The target was pyridoxamine 5'-phosphate oxidase.

Target sequence: MDSSEFQRALDASEELRITVTGRKTGREHSTPVWFVREGKAILLLPVSGSKNQWYKNVLKSNRIKISSGKLSLELSARPITDPKKVATVADKFRKKHGAADVKKYYSVFNAAVELTLP

Starting minibinder: GPIPTKEDIRAARRFVTPKAFKFGASDEEPTEEEKKEIREIMKEAKEFLERALKDPKVPEEVKKKIRKNIEEIEKNPEKVEHVEVHETVKALSQ

All structures and binding outcomes described here came from computation, and none from measurement.

## Candidate 1

The T17N/D27Q mutant was predicted to bind far less avidly than the starting design, which remained the current lead. In the binder's loop, Asp27 had hydrogen-bonded to the target's backbone from Arg23 to Thr25, and to its Thr25 and His29 side chains. The longer, neutral glutamine probably suited this cluster of donors poorly, although no reliable complex emerged and the helix 1 substitution may have contributed.

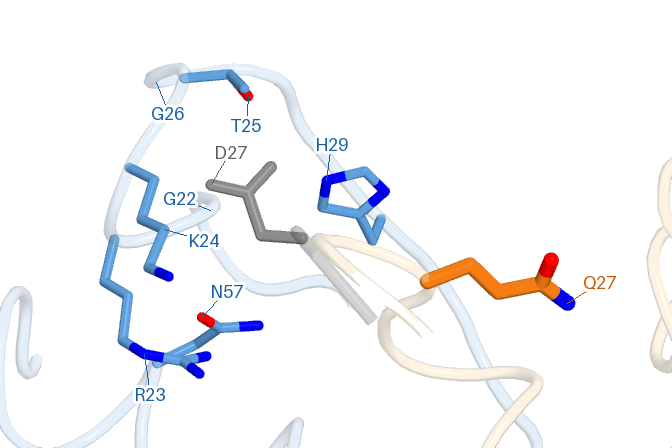
D27Q laid onto the earlier pose near target Arg23, Lys24, Thr25 and His29, with the old side chain gray, the new one orange and target residues blue. Throughout, dashed lines are the polar contacts of just the one model drawn; a bond that most other predictions lack is treated as absent in the text.

## Candidate 2

The E28G/E87D variant was predicted to lose affinity relative to the current lead. Glycine removed the salt bridges from the binder's loop to target Arg23 and Lys24. In helix 4, Asp87 kept its charge but lost the bridge to target Arg17, presumably for lack of reach, and neighboring binder His86 also disengaged.

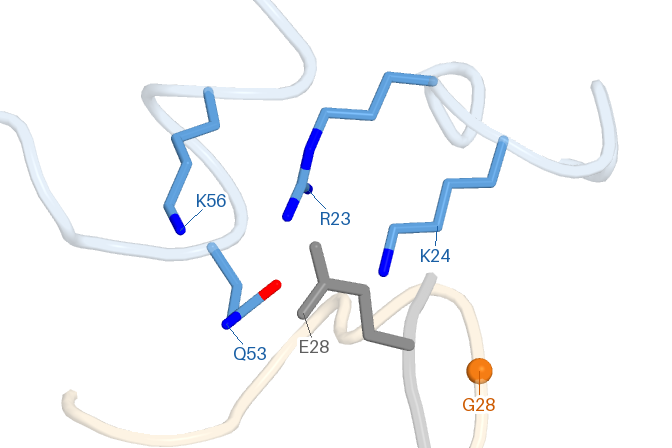
E28G beside target Arg23 and Lys24.

## Candidate 3

With E28D and H86F, the modelled complex formed less readily than with the current lead. Binder Asp28 still paired with target Arg23 and Lys24, making helix 4 the likelier source of trouble. There, nonpolar Phe86 lost the histidine's hydrogen bond to target Glu15 and its contact with Pro32, while binder Glu87 parted from target Arg17.

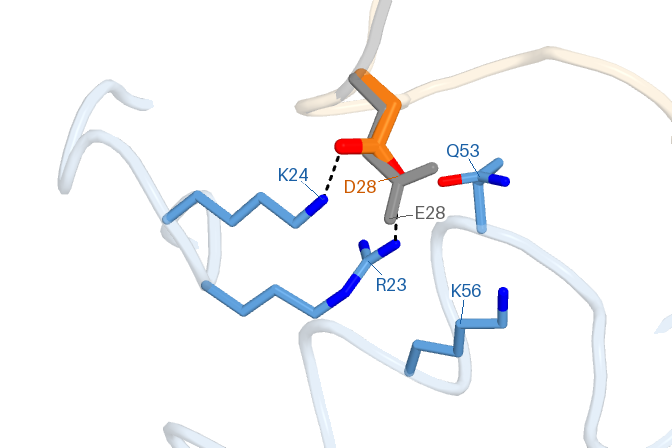
E28D with target Arg23 and Lys24.

## Candidate 4

The R13A/A25L mutant was expected to bind less avidly than the current lead. Alanine erased a salt bridge from helix 1 to target Glu15. In the binder's loop, Leu25 retained contact with target His29, Thr31 and Trp54 and reached Ser30, but binder Asp27 no longer rested against His29, perhaps a sign of crowding.

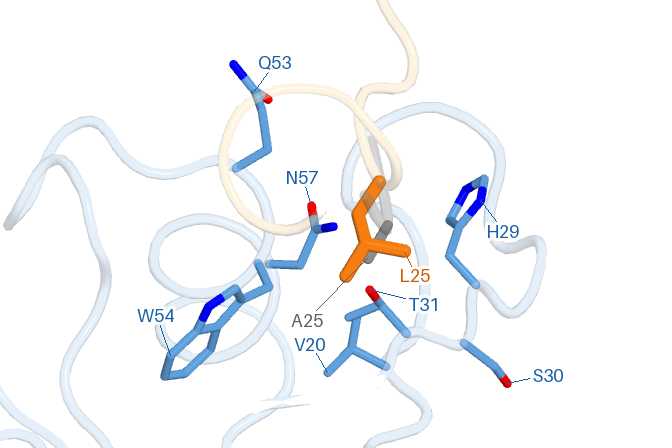
A25L among target His29, Ser30, Thr31 and Trp54.

## Candidate 5

The F21P/K90E variant suffered a large loss of predicted affinity against the current lead. Binder Phe21 had nestled against target Pro32, Val33, Trp34 and Val47, and binder Lys90 had paired with target Glu15. Proline may have distorted helix 1, and the charge reversal may have repelled Glu15, but the structure was too uncertain to tell.

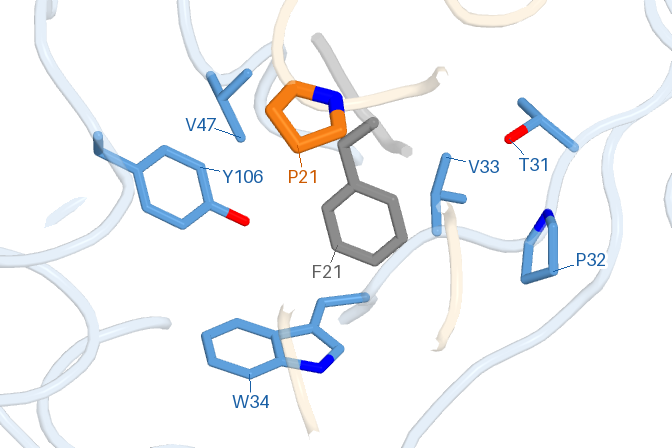
F21P near target Pro32, Val33, Trp34 and Val47.

## Candidate 6

With A25L and V83I, the complex was predicted to form far less readily than with the current lead. Binder Val83, in helix 4, had only grazed target Arg17, Ser30 and Pro32. Leu25 had been accommodated in candidate 4, yet this binder found no convincing placement, suggesting that the isoleucine, or the combined bulk, was hard to fit.

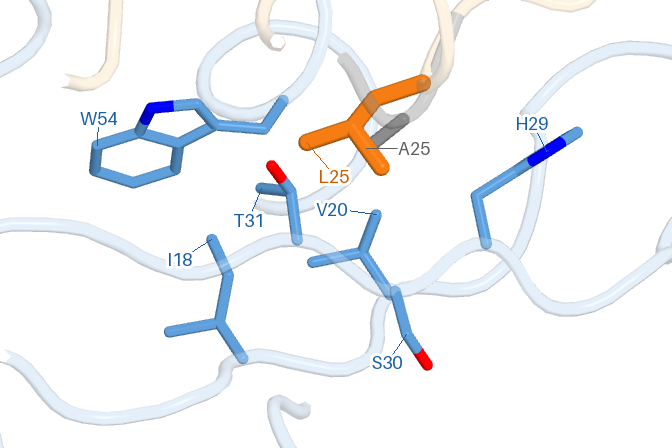
A25L near target Val20, His29, Thr31 and Trp54.

## Candidate 7

The R14V/K22E mutant was predicted to bind much less avidly than the current lead. Both substitutions lay in helix 1, where Arg14 had formed a salt bridge with target Asp101 and Lys22 had merely brushed target Val47 and Asn52. Valine's lack of charge was a plausible cause, with no dependable structure to support it.

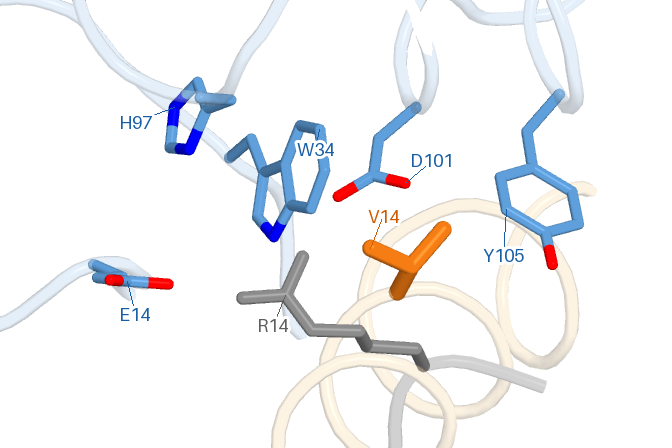
R14V beside target Asp101 and Tyr105.

## Candidate 8

The G24Y/E28Y variant was expected to lose much of the current lead's affinity. Binder Gly24 had lightly touched target Thr31, Gln53 and Trp54, possibly leaving no room for a ring. Binder Tyr28 also lacked the charge that had attracted target Arg23 and Lys24. How this variant would sit remained unresolved.

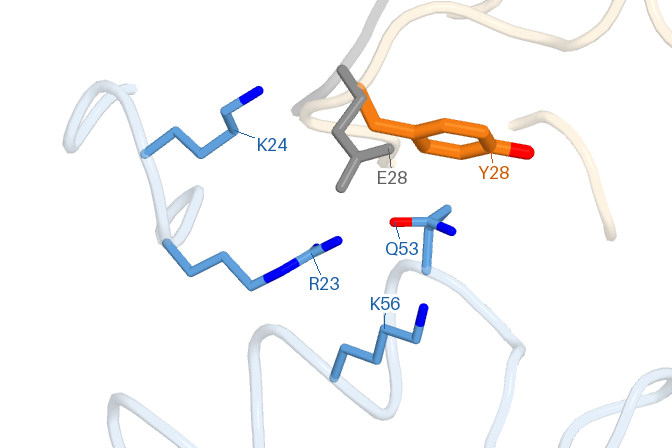
E28Y near target Arg23 and Lys24.

## Candidate 9

With R13K and D27L, the modelled complex formed far less readily than with the current lead, and its geometry was unreliable. Lysine conserved the positive charge that had faced target Glu15. Suspicion therefore fell on leucine, whose side chain could not accept hydrogen bonds from the target's Arg23 to Thr25 loop.

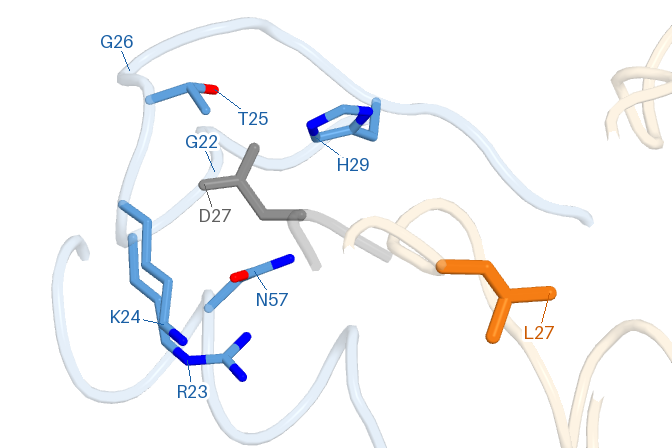
D27L laid onto the earlier pose beside target Arg23, Lys24, Thr25 and His29.

## Candidate 10

The F21L/A25S mutant was predicted to bind less avidly than the current lead. Binder Leu21 still touched target Val33 and Val47 but no longer Pro32 or Trp34. The more polar binder Ser25 stayed against target Trp54 while leaving His29 and Thr31. Thinner packing at either site could have explained the decline.

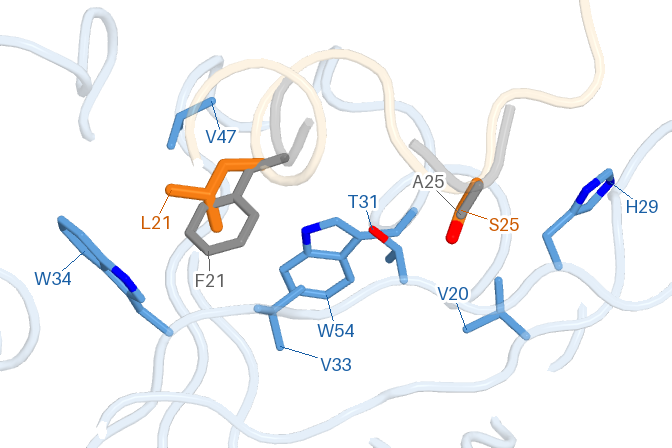
F21L and A25S with target His29, Thr31, Val33, Val47 and Trp54.

## Candidate 11

The F21V/D27Y variant lost predicted affinity relative to the current lead. Binder Val21 exchanged target Pro32 and Trp34 for Trp54. Binder Tyr27, probably too large for the aspartate's niche, abandoned its hydrogen bonds and lay against target Gln53. The salt bridges of binder Glu28 also vanished, suggesting a wider disturbance of the loop.

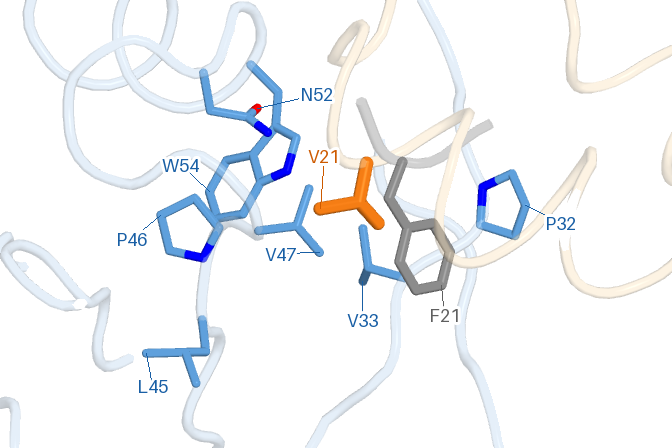
F21V among target Val33, Val47 and Trp54.

## Candidate 12

With R14Y and S26H, the complex was expected to form less readily than with the current lead. Binder Tyr14 leaned on target Lys104 and Tyr105 but sacrificed the salt bridge to Asp101, perhaps a poor exchange. Binder His26 touched target Gln53 as serine had, while binder His86 lost its hold on target Glu15 and Pro32.

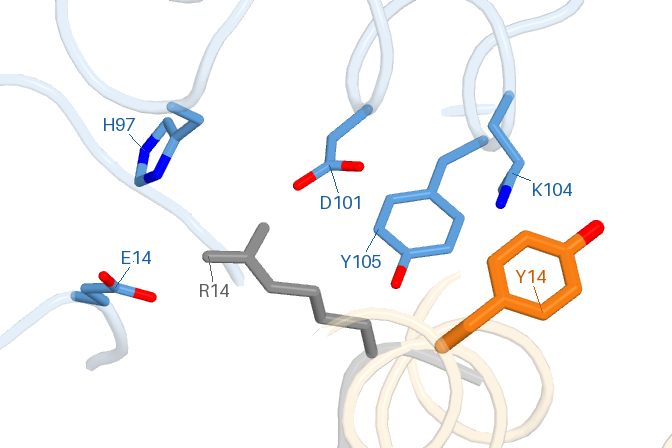
R14Y with target Asp101, Lys104 and Tyr105.

## Candidate 13

The V16L/P18L mutant was predicted to bind more avidly than the current lead, still the starting design. In helix 1, Pro18 had contacted only target Tyr105, whereas Leu18 also reached target Trp34 and Tyr106. A larger hydrophobic side chain plausibly suited this aromatic patch, although binder Phe21 lost some packing. Binder Leu16 made no lasting contact, but an indirect contribution remained possible. Both substitutions were carried forward.

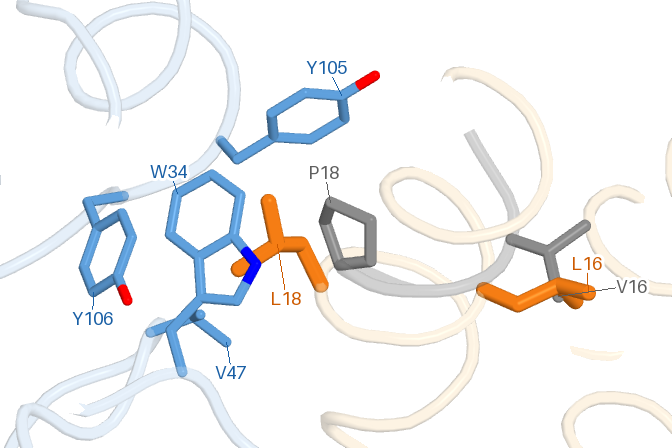
P18L and V16L, shown with target Trp34, Tyr105 and Tyr106.

## Candidate 14

The T17K/A25I variant was predicted to lose a great deal of affinity against the new lead. Binder Thr17 had rested on target Pro32 and Val33, and binder Ala25 against target His29, Thr31 and Trp54. A long, charged lysine or a branched isoleucine might have overfilled these sites, though no trustworthy arrangement was found.

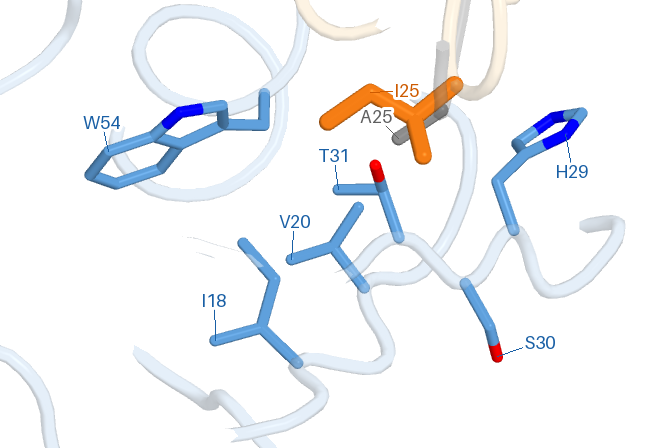
A25I near target His29, Thr31 and Trp54.

## Candidate 15

With D27L and H86V, the modelled complex formed much less readily than with the current lead. Binder Leu27 moved to target Gln53, forfeiting the aspartate's hydrogen bonds, and binder Glu28 lost its salt bridges. Binder Val86 still met target Pro32 but could not hydrogen-bond to Glu15. Nonpolar contact apparently made a poor replacement for these polar interactions.

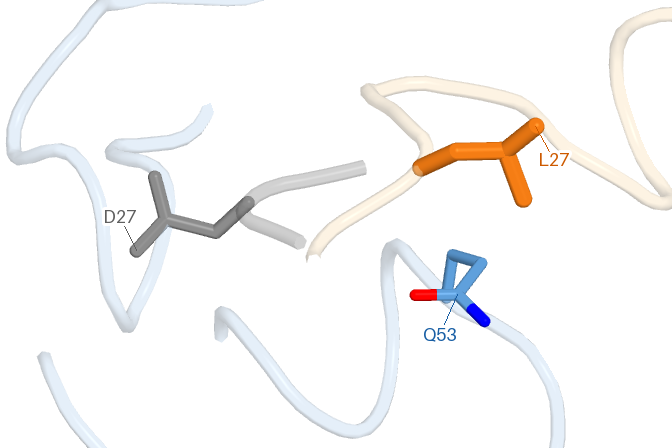
D27L beside target Gln53, with the old binder laid onto the new pose.

## Candidate 16

The L18K/H86Y mutant was expected to bind about as avidly as the current lead, and was not adopted. Binder Lys18 kept target Tyr105, lost Trp34 and Tyr106, and approached the like charge of Lys104. Binder Tyr86 preserved the hydrogen bond to target Glu15 and the packing against Pro32. New contacts from binder Ala20 and Phe21 may have offset the losses.

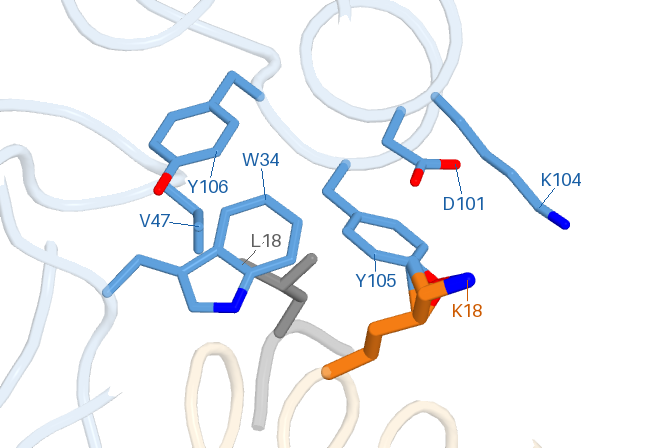
L18K among target Trp34, Lys104, Tyr105 and Tyr106.

## Candidate 17

The S26D/H86R variant was predicted to lose affinity relative to the current lead. Binder Asp26 stayed against target Gln53 without the hydrogen bond that serine had made. Binder Arg86 gained a salt bridge to target Glu15 but left Pro32, and binder Glu87 lost target Arg17. The new charge pair seemingly did not repay those costs.

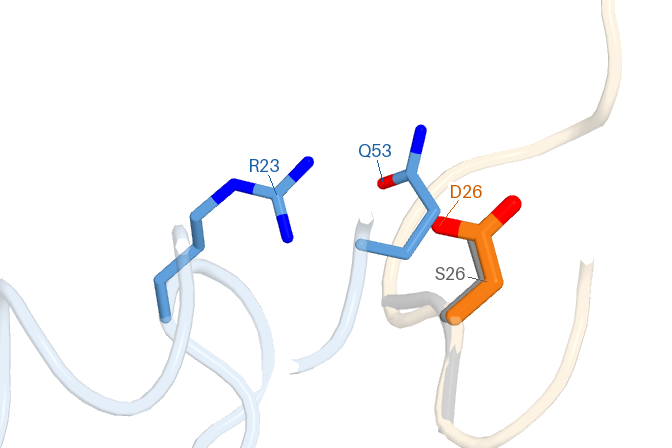
S26D with target Arg23 and Gln53.

## Candidate 18

With A20G and S26F, the complex was predicted to form far more readily than with the current lead. In the binder's loop, Phe26 lost serine's hydrogen bond but offered target Gln53 a broad aromatic surface. Gly20, in helix 1, just brushed target Thr31 and perhaps allowed a closer approach. Binder His82 gained a hydrogen bond to that threonine, and binder Phe21 regained target Val47. These modest changes did not fully explain so large a gain. Both substitutions were kept.

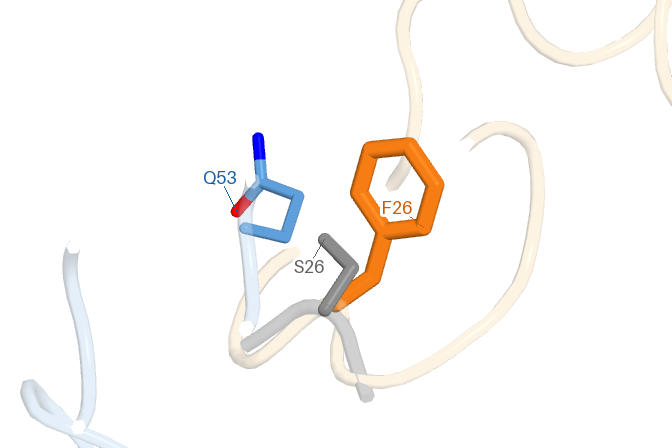
S26F beside target Gln53.

## Candidate 19

The F21N/A91L mutant was predicted to bind more avidly than the current lead. Binder Phe21 had by then lain against target Val47 and Ser48. Asn21 fitted among target Val33, Val47 and Trp54, hydrogen-bonding to the backbone of Leu45 and Val47 as well as to Asn52 and Trp54. Its amide, both donor and acceptor, probably satisfied polar groups that hydrophobic side chains could not. Binder Leu91, in helix 4, made no persistent contact, but neither substitution was tested alone. Both were retained.

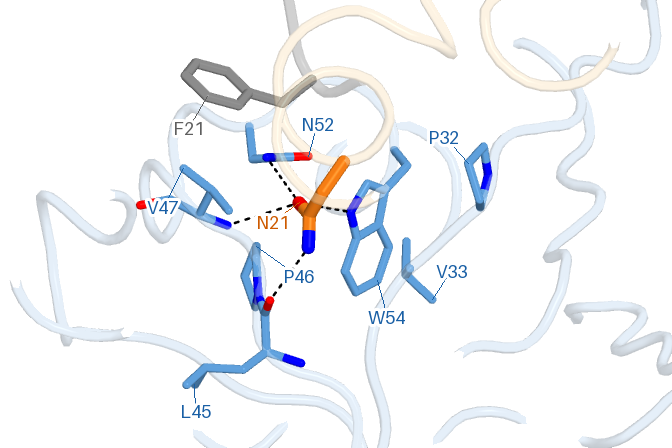
F21N among target Leu45, Val47, Asn52 and Trp54.

## The final design

Candidate 19 was the best overall, with predicted binding far better than at the start. It carried V16L, P18L, A20G, F21N, S26F and A91L.

Final sequence: GPIPTKEDIRAARRFLTLKGNKFGAFDEEPTEEEKKEIREIMKEAKEFLERALKDPKVPEEVKKKIRKNIEEIEKNPEKVEHVEVHETVKLLSQ

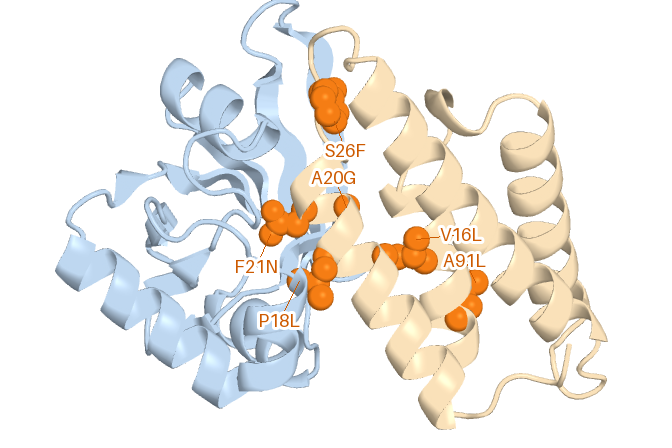
The final complex, with the target pale blue, the binder pale orange and the side chains that differ from the start as orange spheres.

## What the predictions favored

Because substitutions came in pairs, preferences at single positions remained inferences. In the binder's loop, the predictions favored Asp27, a short acceptor for the backbone of target Arg23 to Thr25, followed by an acidic residue at 28 for target Arg23 and Lys24. They also favored keeping binder Gly24 and Ala25 small, with phenylalanine at 26 against target Gln53.

In helix 1, the preferred combination placed hydrophobic Leu18 on target Trp34, Tyr105 and Tyr106, tiny Gly20 beside target Thr31, and the Asn21 amide in the partly polar pocket at target Val47, Asn52 and Trp54. Long charged side chains flanked these contacts, with binder Arg13, Arg14 and, in helix 4, Glu87 meeting target Glu15, Asp101 and Arg17, respectively. Binder position 86 appeared best served by a polar ring, histidine or tyrosine, that engaged both target Glu15 and Pro32.

The predictions disfavored candidates that replaced binder Asp27, removed the flanking salt bridges, enlarged positions 17, 24 or 25, or put proline or a smaller hydrophobic residue at 21.